# Variants of a minibinder against ManR

The target is the PTS EIIB type-2 domain of the *Bacillus subtilis* transcriptional regulator ManR.

Target sequence: KKAVIVCHMGIGMSQLLRTKIERKYHQIAVMACIAKADLKDYIKKHEDIDLVISTIALENITVPHIVVSPLLEPGEEKKLSAFIRQLGESHR

Starting binder sequence: SMSPAEQKVYREIDAILFKAVLAYQRYPANINSERVNREVIDDLQKLLEEVREKGKEAGGHDFLRRVARTVADLILEVMEEIRRNIRRIRRNQ

This is the structural model for those sequences.
């Protein structure tokens, strides 16, 4: 699965979220960490993106997305894990 | 909702985190070098001490304390991963 991260909390926190995701979910490739303002153009140009993981609310996004705390604390990890599992549950 | 002083603490924690990620990135590229693995652990130990001190400076600010704690927990987790890898290197010598 190819993911984009949208994070509003600074460069270190963006890398924290990326690092936690890549370490826990080997099936997830984080293709970019970008600003909210750039997301629609990025998705338009990169039609292979499977999900967006964001620390802020997103509007009018057709790609599956989830909003998480930048800290991705254990309760949020469960929510994210369920979301990723649901996306991967197909006969592919 | 954060004061200028609290924003400064946040930026300092964010900078420590960024440095920790940079230090960690040296590890996969040098996975079989016990020397580099130990250097990364030493760098991470210093950053752990720094972020714990910033957590104390956060006082009673719940979000800042949680950020500092989360960063500290990440650093500890990575250090333990690297320690396990040093044990692997020693078994293969």
């Amino acid at each position: 699965k190819k993911a984009v991260i949208v994070c509003h909390m600074g460069i270190g926190m963006s890398q924290l979220l990326r690092t936690k995701i890549e370490r826990k979910y080997h099936q997830i490739a984080v293709m970019a960490c970008i600003a909210k303002a750039d997301l629609k153009d990025y998705i338009k140009k990169h039609e292979d993106i499977d999900l967006v993981i964001s620390t802020i609310a997103l509007e009018n996004i057709t790609v599956p997305h989830i909003v998480v705390s930048p800290l991705l604390e254990p309760g949020e990890e469960k929510k994210l894990s369920a979301f990723i599992r649901q996306l991967g549950e197909s006969h592919r | 909702s954060m004061s200028p002083a609290e924003q400064k603490v946040y930026r300092e924690i964010d900078a420590i985190l960024f440095k920790a990620v940079l230090a960690y990135q040296r590890y996969p590229a040098n996975i079989n070098s016990e020397r580099v693995n130990r250097e990364v652990i030493d760098d991470l130990q210093k950053l752990l001490e720094e972020v714990r001190e910033k957590g104390k400076e956060a006082g009673g600010h719940d979000f800042l304390r949680r950020v500092a704690r989360t960063v500290a927990d990440l650093i500890l987790e990575v250090m333990e991963e690297i320690r396990r890898n040093i044990r692997r290197i020693r078994r293969n010598q």

All structures and binding effects here are model predictions, and experiments might show something different.

## Histidine in place of Asp14, asparagine in place of Leu17, leucine in place of Arg66

The starting binder, the first template, has no reliable placement on the target, so contacts cannot be assigned to its Asp14 and Leu17 (helix 1) or Arg66 (helix 3). The modelled interaction gets weaker. Placement remains uncertain, leaving no contacts to explain why.

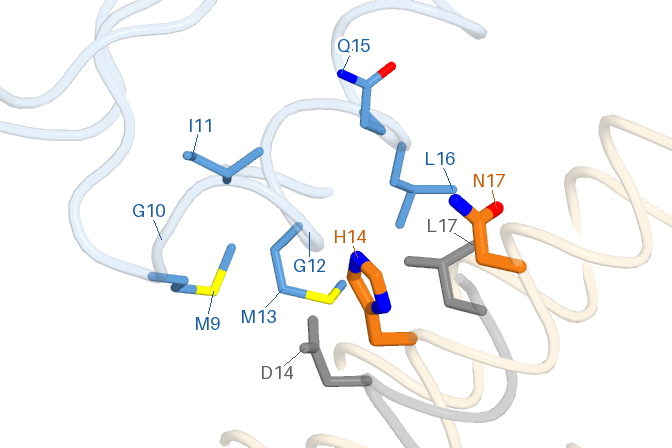
Histidine in place of Asp14 and asparagine in place of Leu17 (old side chains gray, new orange), with target Met9 to Met13, Gln15 and Leu16 (blue). Throughout, dashed lines are the polar contacts of just the one model drawn; only those that persist from model to model count as bonds in the text.

## Phenylalanine in place of Asp14, alanine in place of Phe18

Neither helix 1 residue has assignable contacts in the template. This variant is expected to be a stronger binder and becomes the template. It takes a defined position, with Phe14 against target Gly12, Met13 and Leu16, while Ala18 makes no lasting contact. Either added nonpolar surface at 14 or reduced bulk at 18 could be responsible.

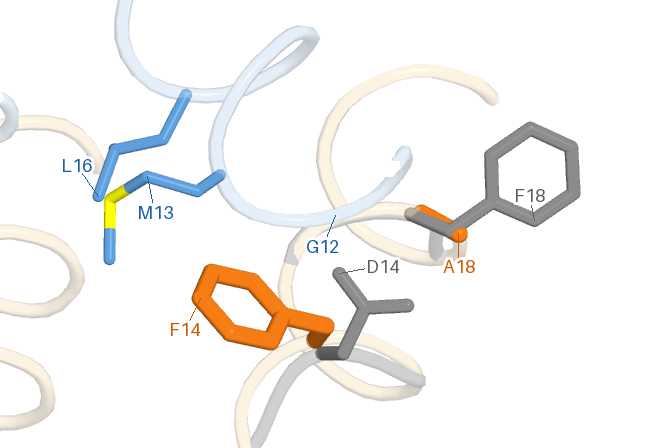
Phenylalanine in place of Asp14 and alanine in place of Phe18, with the old binder overlaid on the new pose beside target Gly12, Met13 and Leu16.

## Aspartate in place of Phe14, leucine in place of Ile16, alanine in place of Leu17

On helix 1, Phe14 touches target Gly12, Met13 and Leu16, Leu17 touches target Gln15 and Leu16, and Ile16 has no stable partner. The modelled interaction gets much stronger, and all three replacements carry forward.

Asp14 hydrogen-bonds to the backbone of target Gly12 and Met13. These lie at the start of a helix, where exposed amide groups suit a carboxylate. Ala17 fits against target Gly12 and Leu16, and binder Tyr10 gains a hydrogen bond to the backbone of target Gly10. The small alanine may allow a closer approach, though no replacement is isolated here.

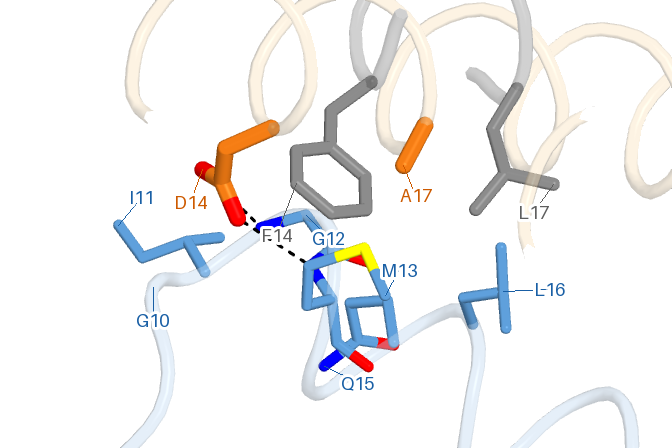
Aspartate in place of Phe14 and alanine in place of Leu17, with target Gly10 to Met13, Gln15 and Leu16.

## Leucine in place of Val67

Val67, on helix 3, rests against target Met13 and Leu71. A much weaker binder is expected. Leucine keeps both partners, but binder Ala17 and Val21 lose target Leu16, suggesting that its branched tip fits poorly and shifts helix 1.

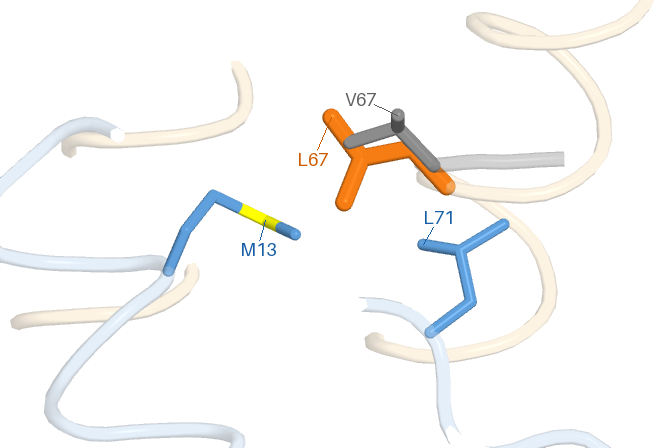
Leucine in place of Val67, beside target Met13 and Leu71.

## Tyrosine in place of Asp14

Asp14 touches target Gly10 and bonds to the backbone of target Gly12 and Met13. With tyrosine, the modelled interaction gets far weaker. The binder no longer docks reliably, probably because the ring cannot reproduce the carboxylate's hydrogen bonds.

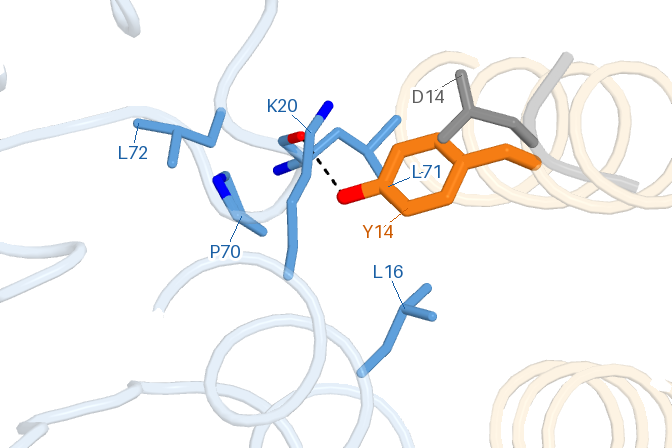
Tyrosine in place of Asp14, with the old binder overlaid on the new pose and target Leu16, Lys20 and Pro70 to Leu72 drawn.

## Phenylalanine in place of Leu74

Leu74, on helix 3, covers target Leu16 and Thr19. The modelled interaction gets slightly stronger, so Phe74 joins the template. The ring also reaches target Lys20, and this broader packing may outweigh a lost hydrogen bond from binder Tyr24 to target Arg23.

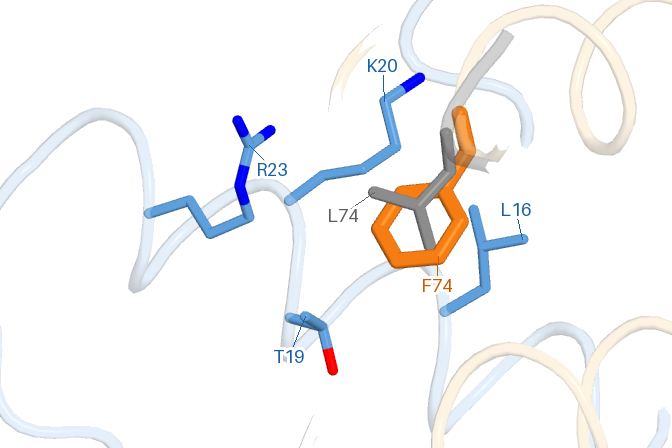
Phenylalanine in place of Leu74, with target Leu16, Thr19, Lys20 and Arg23.

## Leucine in place of Asp14, tryptophan in place of Val78, tyrosine in place of Glu81

Asp14 caps the target helix, while on binder helix 3, Val78 touches target Arg23 and Glu81 forms a salt bridge with it. The variant is expected to be a far weaker binder. Its placement is uncertain, plausibly because two acidic anchors disappear together.

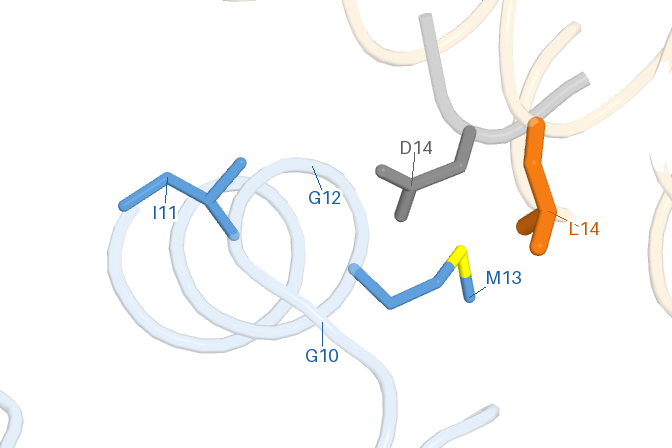
Leucine in place of Asp14, with target Gly10 to Met13.

## Alanine in place of Thr70

Thr70, on helix 3, contacts target Leu71. Predicted binding stays about the same, and the template keeps threonine. Alanine makes the same contact, so the hydroxyl seems dispensable.

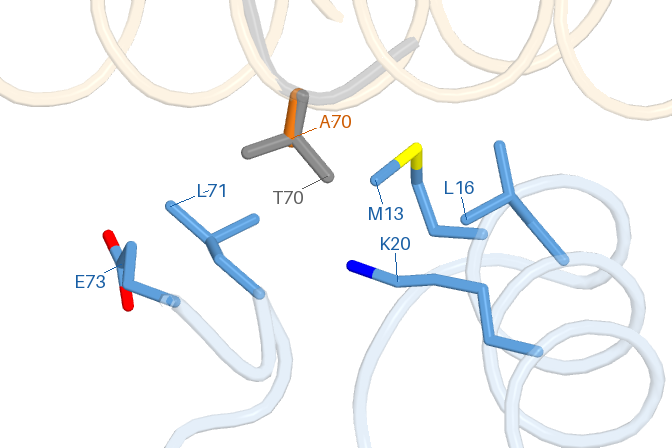
Alanine in place of Thr70, with target Met13, Leu16, Lys20, Leu71 and Glu73.

## Arginine in place of Glu50, isoleucine in place of Val51, glutamine in place of Arg84

Glu50 and Val51 (helix 2) and Arg84 (helix 3) have no persistent target contacts. The modelled interaction hardly changes, and the template stands. The new residues also stay off the target, which likely explains the indifference.

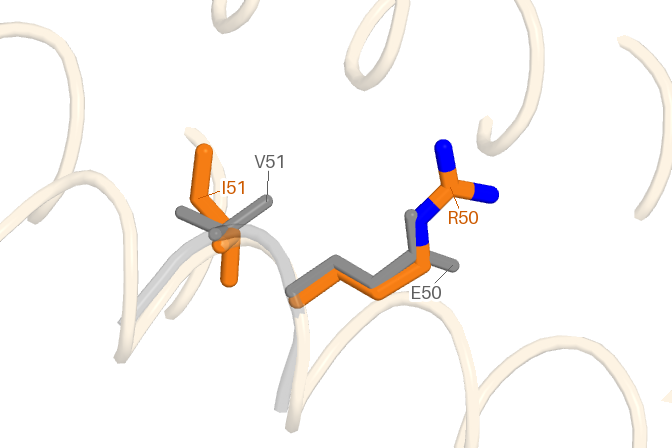
Arginine in place of Glu50 and isoleucine in place of Val51, with no target residue near enough to draw.

## Phenylalanine in place of Ala18, alanine in place of Val21

On helix 1, Ala18 only grazes target Gly12, and Val21 meets target Gln15 and Leu16. Expected binding is about equal, so neither replacement is kept. Phe18 reaches target Ile11, Gly12 and Gln15, and Ala21 retains valine's partners. Contacts lost by binder Val71 and Val78 may offset the gains.

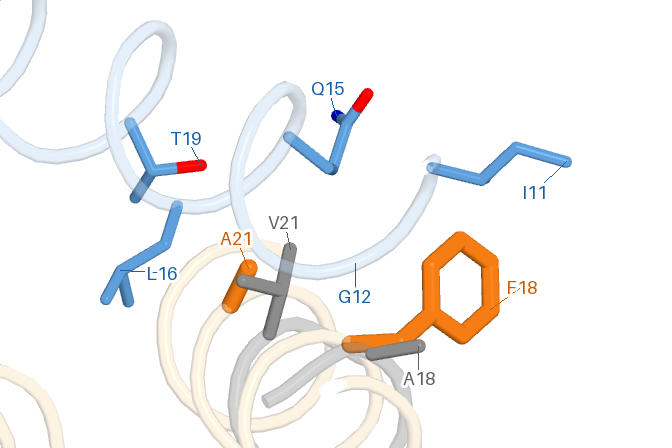
Phenylalanine in place of Ala18 and alanine in place of Val21, with target Ile11, Gly12, Gln15, Leu16 and Thr19.

## Methionine in place of Asp14 and Tyr24, tryptophan in place of Glu77

Asp14 holds the target backbone, Tyr24 (helix 1) lies against target Thr19 and Arg23, and Glu77 (helix 3) pairs with that arginine. The modelled interaction gets much weaker. No dependable pose remains. Losing the helix cap is a likely contributor, though the other replacements may matter too.

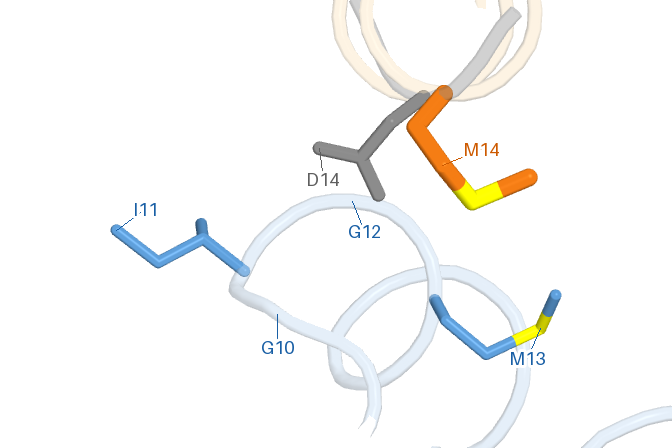
Methionine in place of Asp14, with target Gly10 to Met13.

## Tryptophan in place of Tyr10 and Thr70, glutamine in place of Val78

Tyr10, on helix 1, touches target Met9 and Met13 and bonds to target Gly10. Thr70 and Val78 meet target Leu71 and Arg23, respectively. This combination is expected to be a much weaker binder.

Trp70 contacts a broad patch including target Met9, Met13, Leu16 and Leu71. However, Trp10 keeps only target Met13, Gln78 disengages, and binder Glu81 loses its salt bridge. Extra packing in one spot apparently fails to repay losses at both ends of the interface.

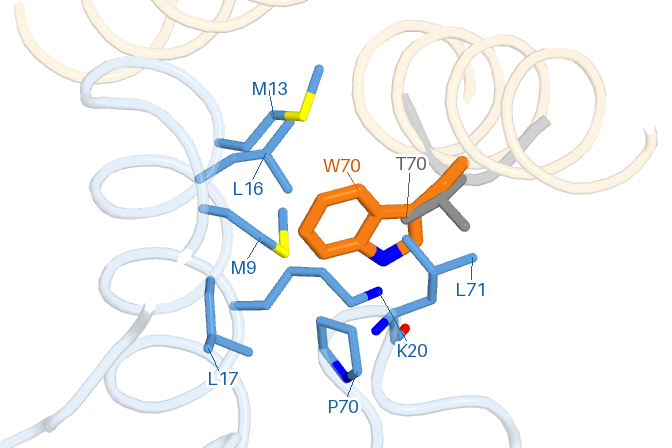
Tryptophan in place of Thr70, with target residues including Met9, Met13, Leu16, Lys20 and Leu71.

## Methionine in place of Val67

In the current template, Val67 touches only target Met13. A slightly stronger binder is expected, and Met67 is carried forward. It spans target Met9, Met13 and Leu71, while binder Asp14 and Tyr24 gain hydrogen bonds to target Ile11 and Arg23, respectively. An unbranched, flexible chain probably adapts to this patch where leucine does not.

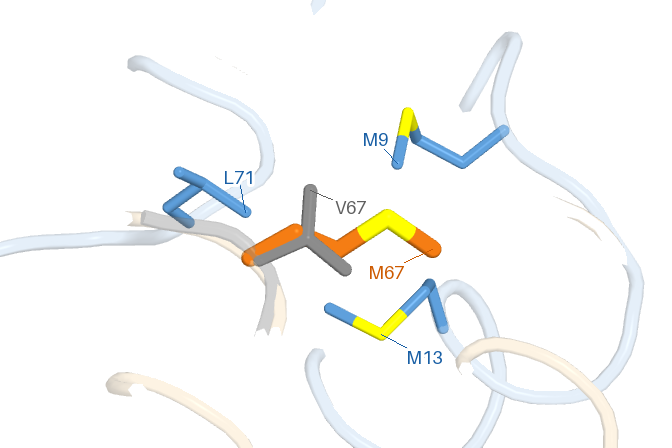
Methionine in place of Val67, among target Met9, Met13 and Leu71.

## Tyrosine in place of Ala17

Ala17 sits against target Gly12, Met13 and Leu16. The modelled interaction gets weaker. Tyrosine keeps these partners, but binder Tyr10 and Met67 lose target Met9, as though the ring nudges the binder out of position.

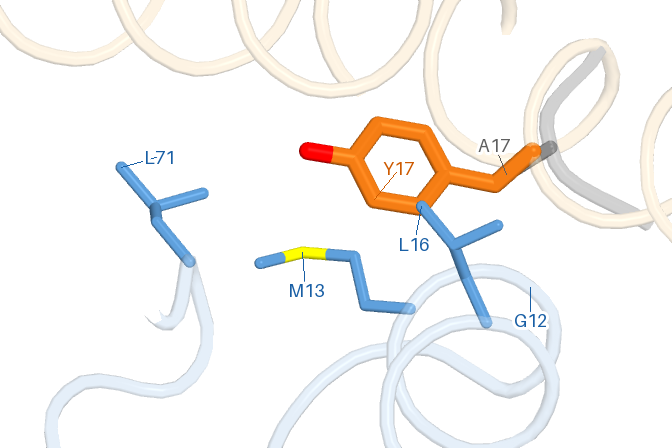
Tyrosine in place of Ala17, with target Gly12, Met13, Leu16 and Leu71.

## Glutamine in place of Asp14

Asp14 now bonds to the backbone of target Ile11, Gly12 and Met13. The variant is expected to be a slightly weaker binder. Glutamine preserves the bonds to target Gly12 and Met13, but binder Tyr10 loses its bond to target Gly10. The longer, neutral amide appears to be a workable but poorer cap.

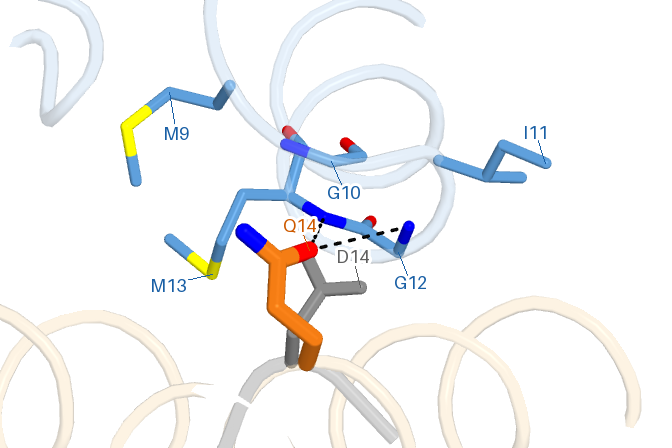
Glutamine in place of Asp14, with target Met9 to Met13.

## Aspartate in place of Glu77

Glu77 forms a salt bridge with target Arg23. Little changes in predicted binding, and glutamate stays. Aspartate keeps the bridge, suggesting that either acid is long enough.

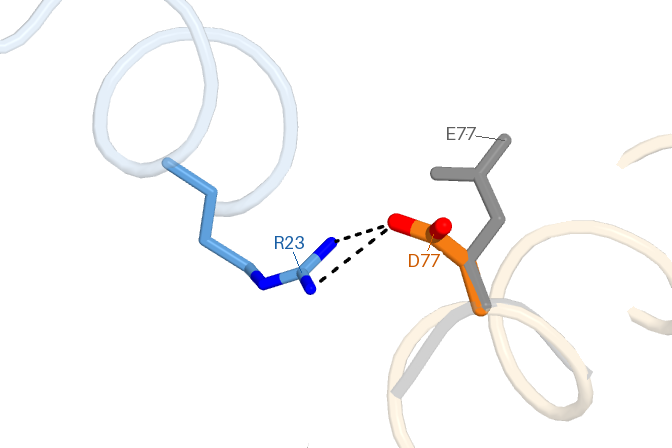
Aspartate in place of Glu77, beside target Arg23.

## Isoleucine in place of Tyr10, tyrosine in place of Ala17, glutamine in place of Glu81

Tyr10 engages target Met9 and Gly10, Ala17 meets target Gly12, Met13 and Leu16, and Glu81 pairs with target Arg23. The modelled interaction gets far weaker. The binder cannot be placed reliably. Tyr17 is unfavorable alone, and removing a hydrogen-bonding group and a charge probably compounds the cost.

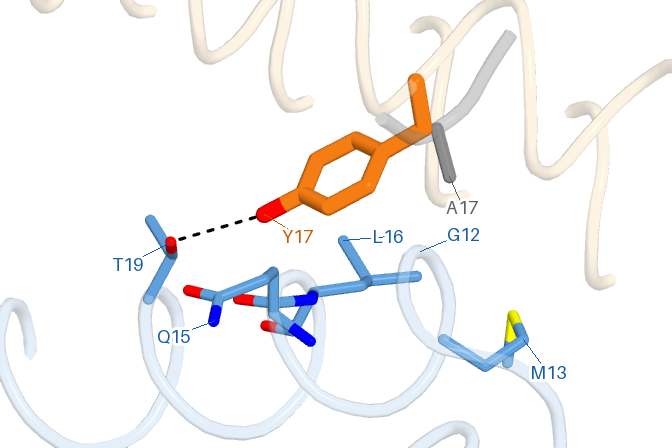
Tyrosine in place of Ala17, with target Gly12, Met13, Gln15, Leu16 and Thr19.

## Glutamine in place of Val21

Val21 leans on target Gln15 and Leu16. With glutamine, the modelled interaction gets a little weaker. Both contacts persist and binder Arg69 gains a salt bridge to target Glu73, but binder Glu77 and Val78 lose target Arg23. The longer, polar chain may subtly shift the fit.

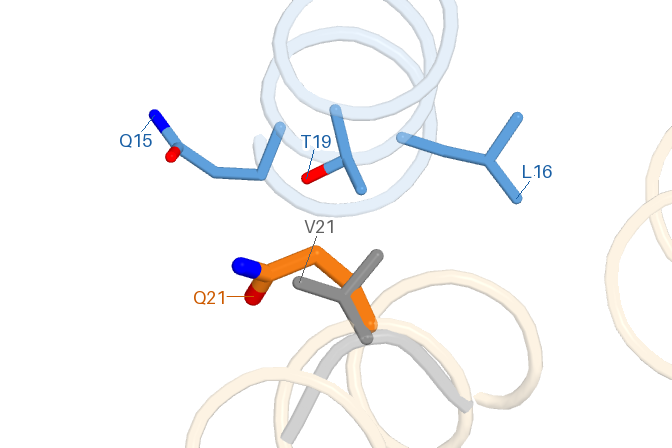
Glutamine in place of Val21, with target Gln15, Leu16 and Thr19.

## Methionine in place of Phe63

Phe63, on helix 3, contacts target loop residues Met9, Pro70 and Leu71. Predicted binding is essentially unchanged, and phenylalanine stays. Methionine keeps only target Leu71, so the ring's wider reach seems to add little.

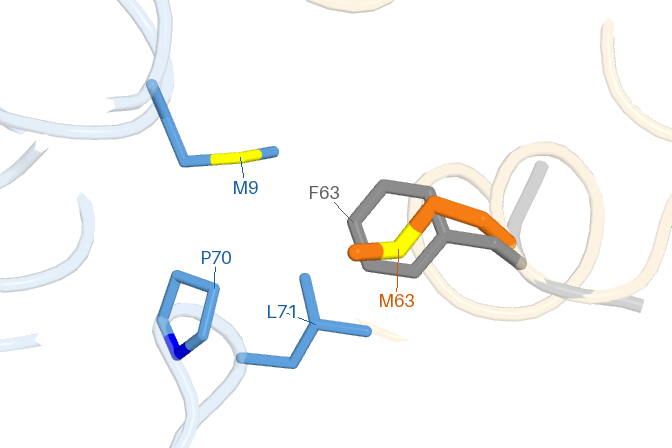
Methionine in place of Phe63, with target Met9, Pro70 and Leu71.

## The best design and what the predictions favor

The last template is the best overall and is expected to be a far stronger binder than the start, from which it differs by Leu16, Ala17, Ala18, Met67 and Phe74.

Final sequence: SMSPAEQKVYREIDALAAKAVLAYQRYPANINSERVNREVIDDLQKLLEEVREKGKEAGGHDFLRRMARTVADFILEVMEEIRRNIRRIRRNQ

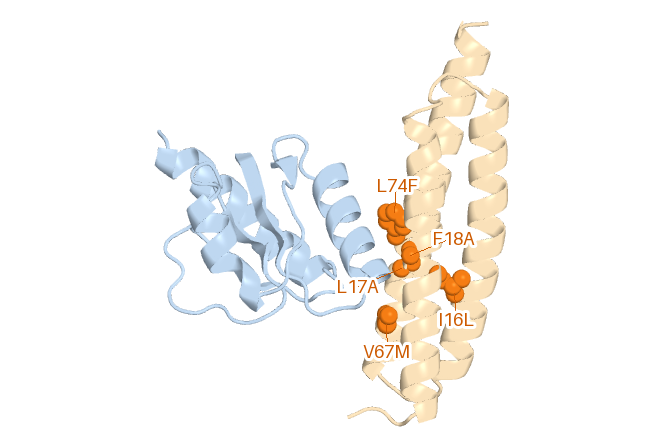
The final complex, with the target pale blue, the binder pale orange and side chains that differ from the start as orange spheres.

On binder helix 1, the predictions favor aspartate at 14 to cap the backbone of target Ile11 to Met13. Glutamine costs a little, whereas every variant putting a large hydrophobic or aromatic residue into the established cap fares far worse. They also favor a small residue at 17 and valine over glutamine at 21. Tyr10 and Tyr24 flank this stretch with packing and hydrogen bonds, though neither is varied alone.

On helix 3, they modestly favor flexible methionine at 67, against target Met9, Met13 and Leu71, and phenylalanine at 74, against target Leu16, Thr19 and Lys20, with binder Val71 packing between them. Acids at 77 and 81 pair with target Arg23, and binder Arg66 with target Glu73, although the separate value of each charge is untested. Position 63 tolerates methionine, and 70 tolerates alanine.

The predictions argue against losing the cap at 14, adding bulk at 17, placing leucine at 67, or gaining local packing at the expense of polar contacts elsewhere.